# Designing an antibody Fv against a Streptomyces DUF6415 protein

The target is a DUF6415 family natural product biosynthesis protein from unclassified Streptomyces, possibly a single domain of it.

Target sequence: MLGLLRRWAWTALDSEAVLDDVATALDGMTPSEEAIGTFVRRLRGHLMQLVDIAVSTRVRQKSAYADILIQQARALRAEEMPGGHHRGVPHLRRTAWFVSELLDQLVALGSIEGAA

Starting heavy chain (HC) and light chain (LC), each numbered sequentially: VH: EVQLVESGGNLVQPGGSLRLSCEVSGFDLDVYDMSWVRQAPGQGLEWLSIISLAGLTAYAESVKDRFTISRPDSKNTLYLQMNSLRAEDTGTYFCARIDRIFIRQFDVWGQGTTVTVSS VL: DIQMTQSPSSLSASVGDRVTITCQASQDASYRLNWYQQKPGKAPKLLIYGVSNLHTGVSSKFSGSGSGTHFTLTISSLQPEDIATYYCQQGDGLTSSFGGGTKVEIK

Structure prediction before any mutation:
């Protein structure tokens, strides 16, 4: 029952969209100045959704690395949105990296069903 | 084309220091995680260190507190600073690129640089 | 650190033989298990990532399988160009571990 509830809770996560956004952010292409803010907000949203899943499935108690990622995710979310292109692109890529790493931990620990 | 070229391998005495370099071309170093892996003569592969694009680092216990991985801004070069070298640090040192999504596979390797620690 | 145990440490087989190499992890490897080929005097080369996915350009004679702590690499028909040492590798957070390697030779 609990395992089914955990899987049901995360099925509202669009894991394909999360992976697509991560791949786009890390592809080495630089998004336009207009697109950066929207893209950063979307990735931050993914990140916090993954934090919610991690907390609800007690991942912090299972993995010290996941606990570090959650702490870093919360610190990143508390940062001001970067102004302009120069600070925006590094912030975008760092946000995408934490999304990717936390997603990977949740899949590895059975909190989210894995995609290959 | 994607290429990794290690350099800086040398003969050093126990207790000495050495800095290895890995020059990259054909990709942007700043969007990949990178690792160092070594291989003692006639032996297997040993993972040593990682630096993530977000700046997080980790080290194998065998080299922790003696080795430092770094990736200075605006350079296409990865470094490994090796201090307090020991005979068991003798081997070929590879840098490797980690694929960007999830699995921690080393998808691109350099040819290696040889370090010999001997009195 | 995770310990990876490969077996056998070496093997000798005839051309055309099916070869199986095993890798045992000290902890659940999940899907983060990869296989590499290293020919004498060369850098390692990625063969299989995520247990069973062929890396670009790798022959389909190689296949990977397994789950949990037990994984296998299979070479369906051994050829002279497959003489190499094969390594498994697991990622765990930021860290990685390699198996001890399996040296494959032809009789």

All structures and binding outcomes here are computed predictions, not experimental measurements.

## 1. What does LC G91Y do in CDR-L3?

The calculation favors it. Gly91 has no stable target contact, whereas tyrosine reaches far enough to hydrogen-bond with Asp104 on a target helix, a carboxylate well suited to a hydroxyl donor. HC Phe102 also gains packing against target Val107, and LC Arg32 against target Ala108. This candidate becomes the running best.

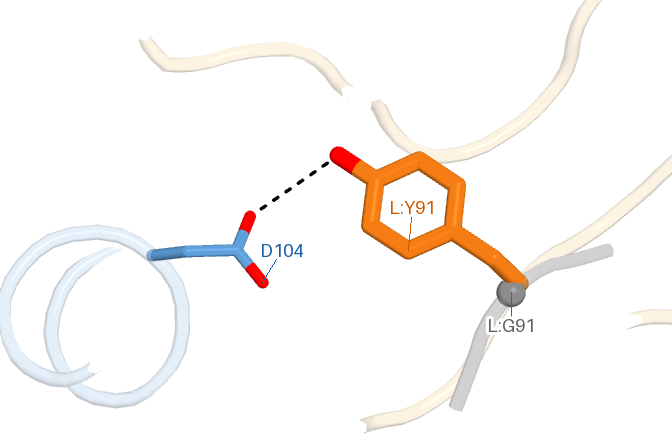
LC G91Y beside target Asp104, with the old side chain gray, the new one orange and target residues blue. In every panel, a dashed line is a polar contact in that particular model; some don't hold up in repeat predictions, and the text doesn't count them.

## 2. How do HC V31D and HC R100W fare together?

They are strongly disfavored, and the running best stands. Val31 in CDR-H1 rests against target Arg93, and Arg100 in CDR-H3 against target Leu26. Aspartate might seem a natural partner for Arg93, but the candidate has no reliable binding pose, and neither mutation can be blamed alone.

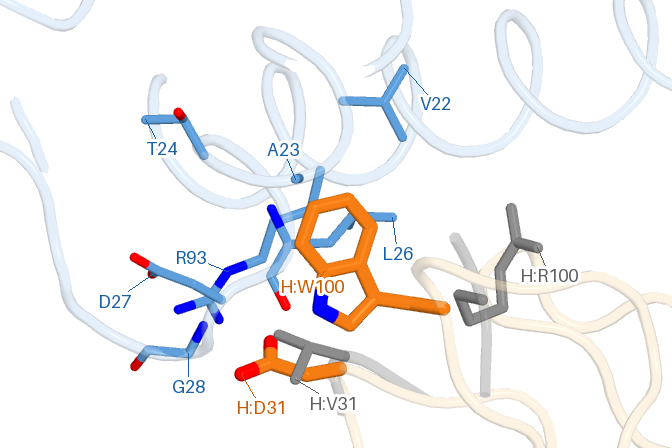
HC R100W and V31D, overlaid on the earlier pose, with target Leu26, Asp27 and Arg93.

## 3. What follows from LC S30D with LC L94A?

The calculation heavily disfavors the pair. In CDR-L1, Ser30 sits against target Ala108, while aspartate only grazes target Val107. In CDR-L3, Leu94 lies against target Tyr65 and Trp97, but the shorter alanine keeps only Tyr65. HC Arg104 gains a hydrogen bond to Tyr65, yet HC Phe102 leaves Val107 and HC Asp28 loses its salt bridge to target Arg93. Reduced hydrophobic packing plausibly contributes.

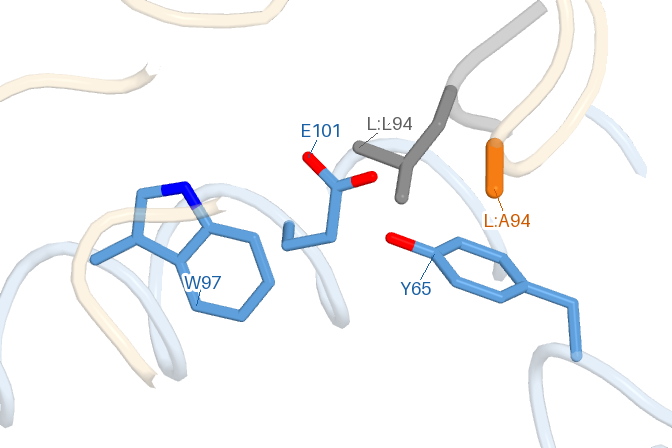
LC L94A with target Tyr65, Trp97 and Glu101.

## 4. What happens with HC L53R and LC L94N?

This candidate is disfavored by a wide margin. In the running best, both leucines, in CDR-H2 and CDR-L3, touch target Trp97. With charged and polar replacements, no dependable pose emerges. Removing nonpolar surface from around the indole ring is a likely cause, though the two effects cannot be separated.

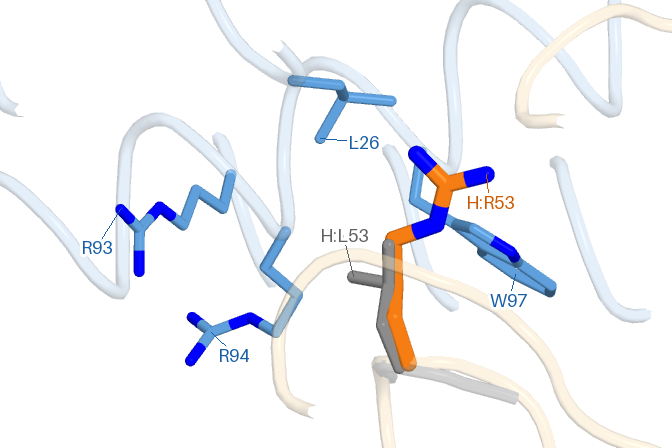
HC L53R, overlaid on the earlier pose, near target Arg93, Arg94 and Trp97.

## 5. What comes of HC A54K plus LC Y31F?

The pair is sharply disfavored, and its placement on the target is uncertain. Ala54 in CDR-H2 nestles against target Trp97 and Phe98, where a long, charged lysine may fit poorly. Tyr31 in CDR-L1 hydrogen-bonds to the side chain and backbone of target Asp104 and leans on target Val107 and Ala108. Phenylalanine keeps the ring but lacks the hydroxyl. Either change could be responsible.

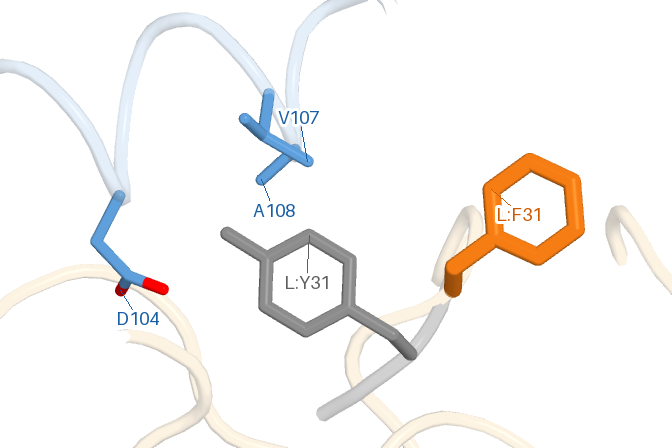
LC Y31F with target Asp104, Val107 and Ala108.

## 6. How does HC R100W fare alongside LC S30L?

The calculation strongly disfavors this combination and finds no convincing pose. Both mutations add hydrophobic bulk, where Arg100 meets target Leu26 and where Ser30 meets target Ala108. R100W has now fared badly with two different partners, which casts suspicion on tryptophan there without isolating its effect.

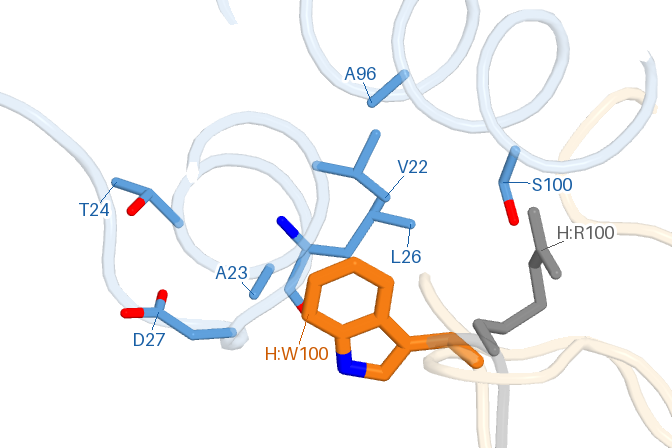
HC R100W, overlaid on the earlier pose, near target Ala23, Leu26 and Asp27.

## 7. What does HC I101V do in CDR-H3?

The calculation is essentially indifferent. Ile101 contacts target Ala23, while valine, one carbon smaller, merely brushes target Met1 and Ser100. HC Arg100 picks up contact with target Asp27. The Ala23 contact appears dispensable, and the running best keeps isoleucine.

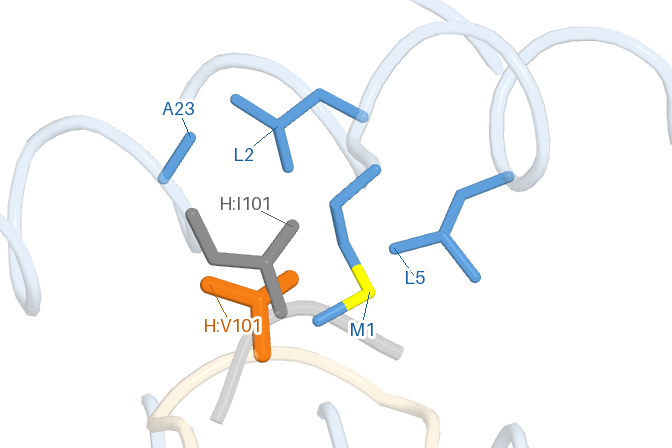
HC I101V with target Met1, Leu2, Leu5 and Ala23.

## 8. What is the effect of LC Y91S with LC G93A?

These CDR-L3 mutations are disfavored. Serine has a hydroxyl but lacks tyrosine's reach, and the hydrogen bond to target Asp104 disappears. Ala93 settles against target Tyr65, which glycine hardly touches, and LC Arg32 forms a salt bridge with Asp104. However, LC Tyr31 loses its bond to the Asp104 backbone, and HC Phe102 leaves target Val107. This fits the value of Tyr91 seen in candidate 1, although G93A may contribute.

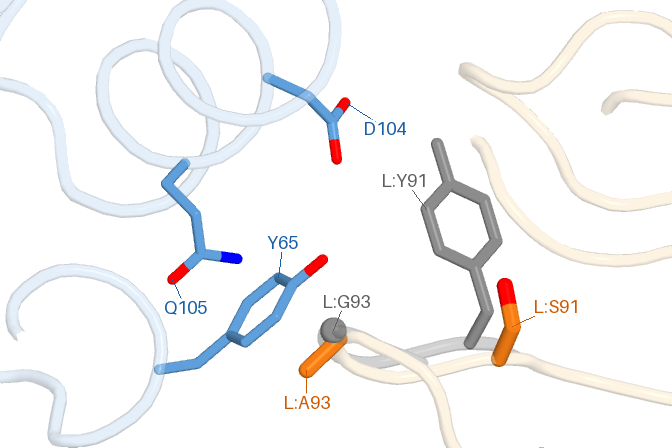
LC G93A and Y91S with target Tyr65, Asp104 and Gln105.

## 9. Where do HC D33A and HC A54L lead?

They lead to a heavily disfavored candidate with no trustworthy pose. Asp33 in CDR-H1 packs against target Trp97 and hydrogen-bonds to it, despite lying near the like-charged target Glu101. Alanine would remove that repulsion, but also the bond. Leucine at 54 may crowd target Trp97 and Phe98. Both larger residues tried there fare badly, though each comes with a second mutation.

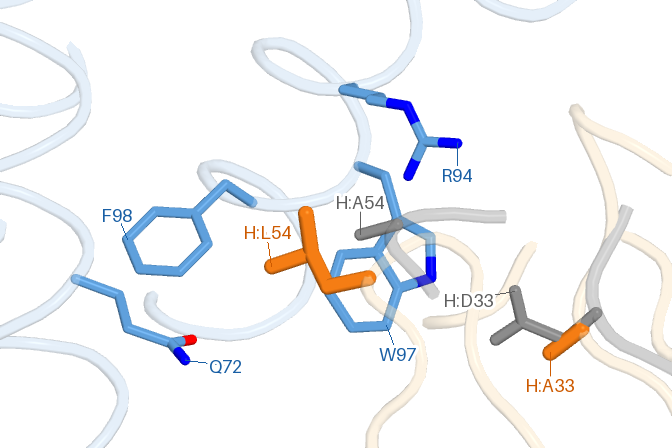
HC A54L and D33A near target Arg94, Trp97 and Phe98.

## 10. What changes with HC R104K in CDR-H3?

The mutation is neither favored nor disfavored. Lysine preserves arginine's salt bridge to target Glu101, suggesting that either positive side chain serves. New contacts of HC Ala54 with target Arg94 and HC Arg100 with target Asp27 bring no clear gain, so HC Arg104 stays.

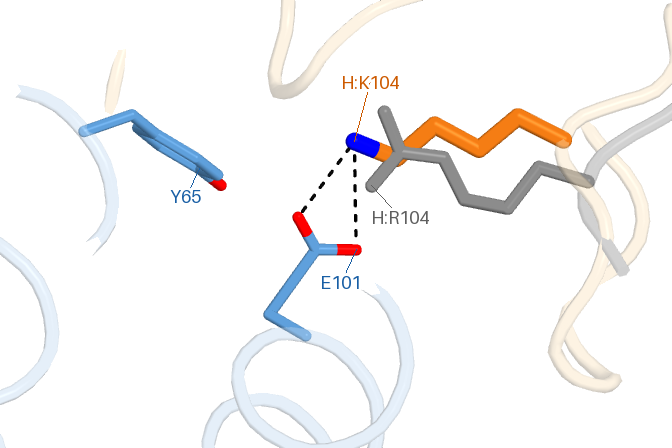
HC R104K with target Tyr65 and Glu101.

## 11. How does the calculation treat HC V31R with LC R32G?

It disfavors them strongly. Like valine, HC Arg31 touches target Arg93, and it adds hydrogen bonds to the backbone of target Leu26 and Gly28, but it brings two positive charges together. Gly32 in CDR-L1 gives up arginine's contact with target Ala108. The pose shifts: HC Asp30 replaces HC Asp28 as the salt-bridge partner of Arg93, HC Asp33 stops packing against target Trp97, and HC Phe102 leaves target Leu103. The new bonds apparently cannot offset the disruption.

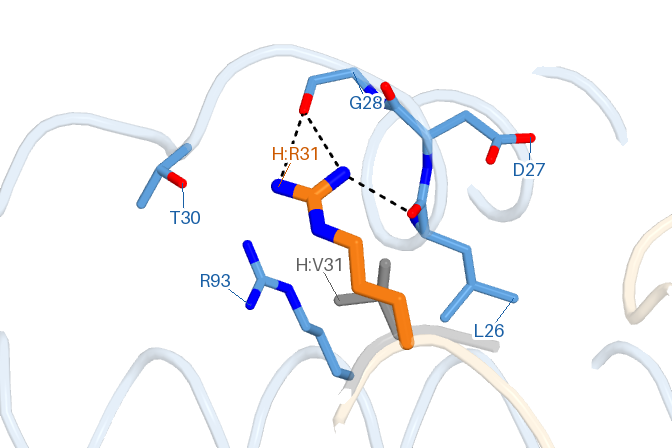
HC V31R with target Leu26, Gly28 and Arg93.

## 12. What results from HC V31Y and HC S52A?

The predicted binding is about level, so neither is carried forward. HC Tyr31 takes over valine's packing against target Arg93, and Ala52 in CDR-H2 stays against target Trp97, suggesting that serine's hydroxyl is not essential. HC Leu53 gains contact with target Arg94, while LC Leu94 leaves Trp97 and the salt bridge from HC Asp28 to Arg93 is lost.

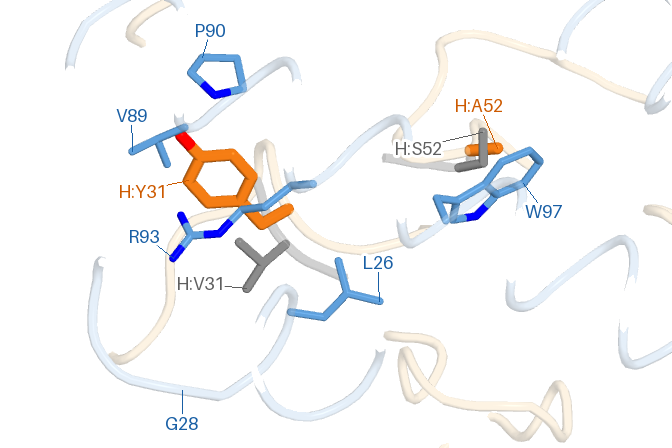
HC V31Y and S52A near target Pro90, Arg93 and Trp97.

## 13. What do HC T57I and HC D99F do?

The pair is favored by the calculation and joins LC Tyr91 in the running best. Neither position 57 in CDR-H2 nor 99 in CDR-H3 holds a lasting target contact, before or after, and the salt bridge from HC Asp28 to target Arg93 disappears. The contacts do not explain the gain. The more hydrophobic side chains might support the loops' shapes, but neither can be credited individually.

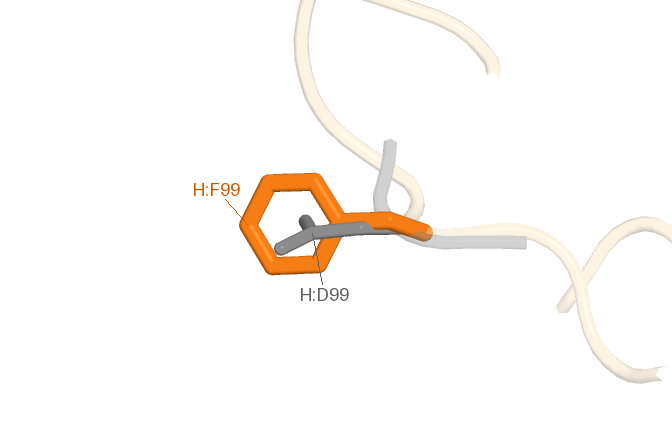
HC D99F, with no target residue close enough to be drawn.

## 14. What about HC I103K in CDR-H3?

The calculation shows no real preference. Ile103 has no consistent target contact, whereas lysine forms a salt bridge with target Glu101, hydrogen-bonds to target Ser100 and touches target Asp104. Meanwhile, HC Phe102 loses its backbone hydrogen bond to Ser100, and LC Ser30 leaves target Ala108. Gains and losses may cancel, and isoleucine is retained.

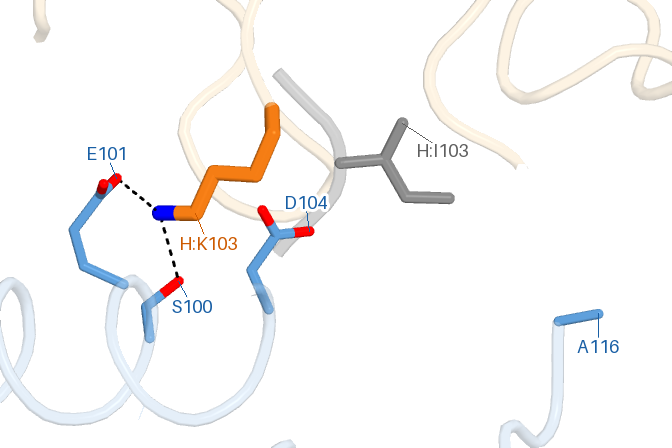
HC I103K with target Ser100, Glu101 and Asp104.

## What this target wants from a binder

The best design overall is candidate 13, carrying LC G91Y, HC T57I and HC D99F. The calculation strongly favors it over the start and models its interface with confidence.

Final sequences: VH: EVQLVESGGNLVQPGGSLRLSCEVSGFDLDVYDMSWVRQAPGQGLEWLSIISLAGLIAYAESVKDRFTISRPDSKNTLYLQMNSLRAEDTGTYFCARIFRIFIRQFDVWGQGTTVTVSS VL: DIQMTQSPSSLSASVGDRVTITCQASQDASYRLNWYQQKPGKAPKLLIYGVSNLHTGVSSKFSGSGSGTHFTLTISSLQPEDIATYYCQQYDGLTSSFGGGTKVEIK

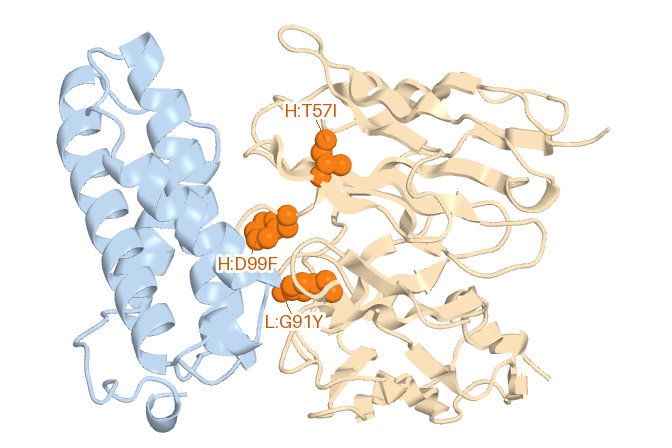
The final complex, with the target pale blue, the binder pale orange and side chains that differ from the start as orange spheres.

The predictions favor a binder that grips the helical target surface running from Arg93 to Ala108. Target Trp97 is surrounded by HC Leu53, HC Leu56 and LC Leu94, with small residues at HC 52 and 54 and a hydrogen bond from HC Asp33. Target Asp104 suits long hydrogen-bond donors, supplied by LC Tyr31 and Tyr91, the latter being the only gain traced to a single mutation. Target Glu101 pairs with arginine or lysine at HC 104, while HC Phe102 covers the hydrophobic target residues Leu19, Leu103 and Val107.

At the edges, the predictions support keeping HC Arg100 against target Leu26 and Asp27, and an uncharged valine or tyrosine at HC 31 against target Arg93. Away from the target, they favor HC Ile57 and Phe99 together.

The changes to avoid are inferred from paired mutations: shrinking the leucines around Trp97 or making them polar, enlarging HC Ala54, charging HC 31, placing tryptophan at HC 100, and removing hydrogen-bond partners of Trp97 or Asp104. A new contact alone does not ensure better predicted binding, especially when existing ones are lost.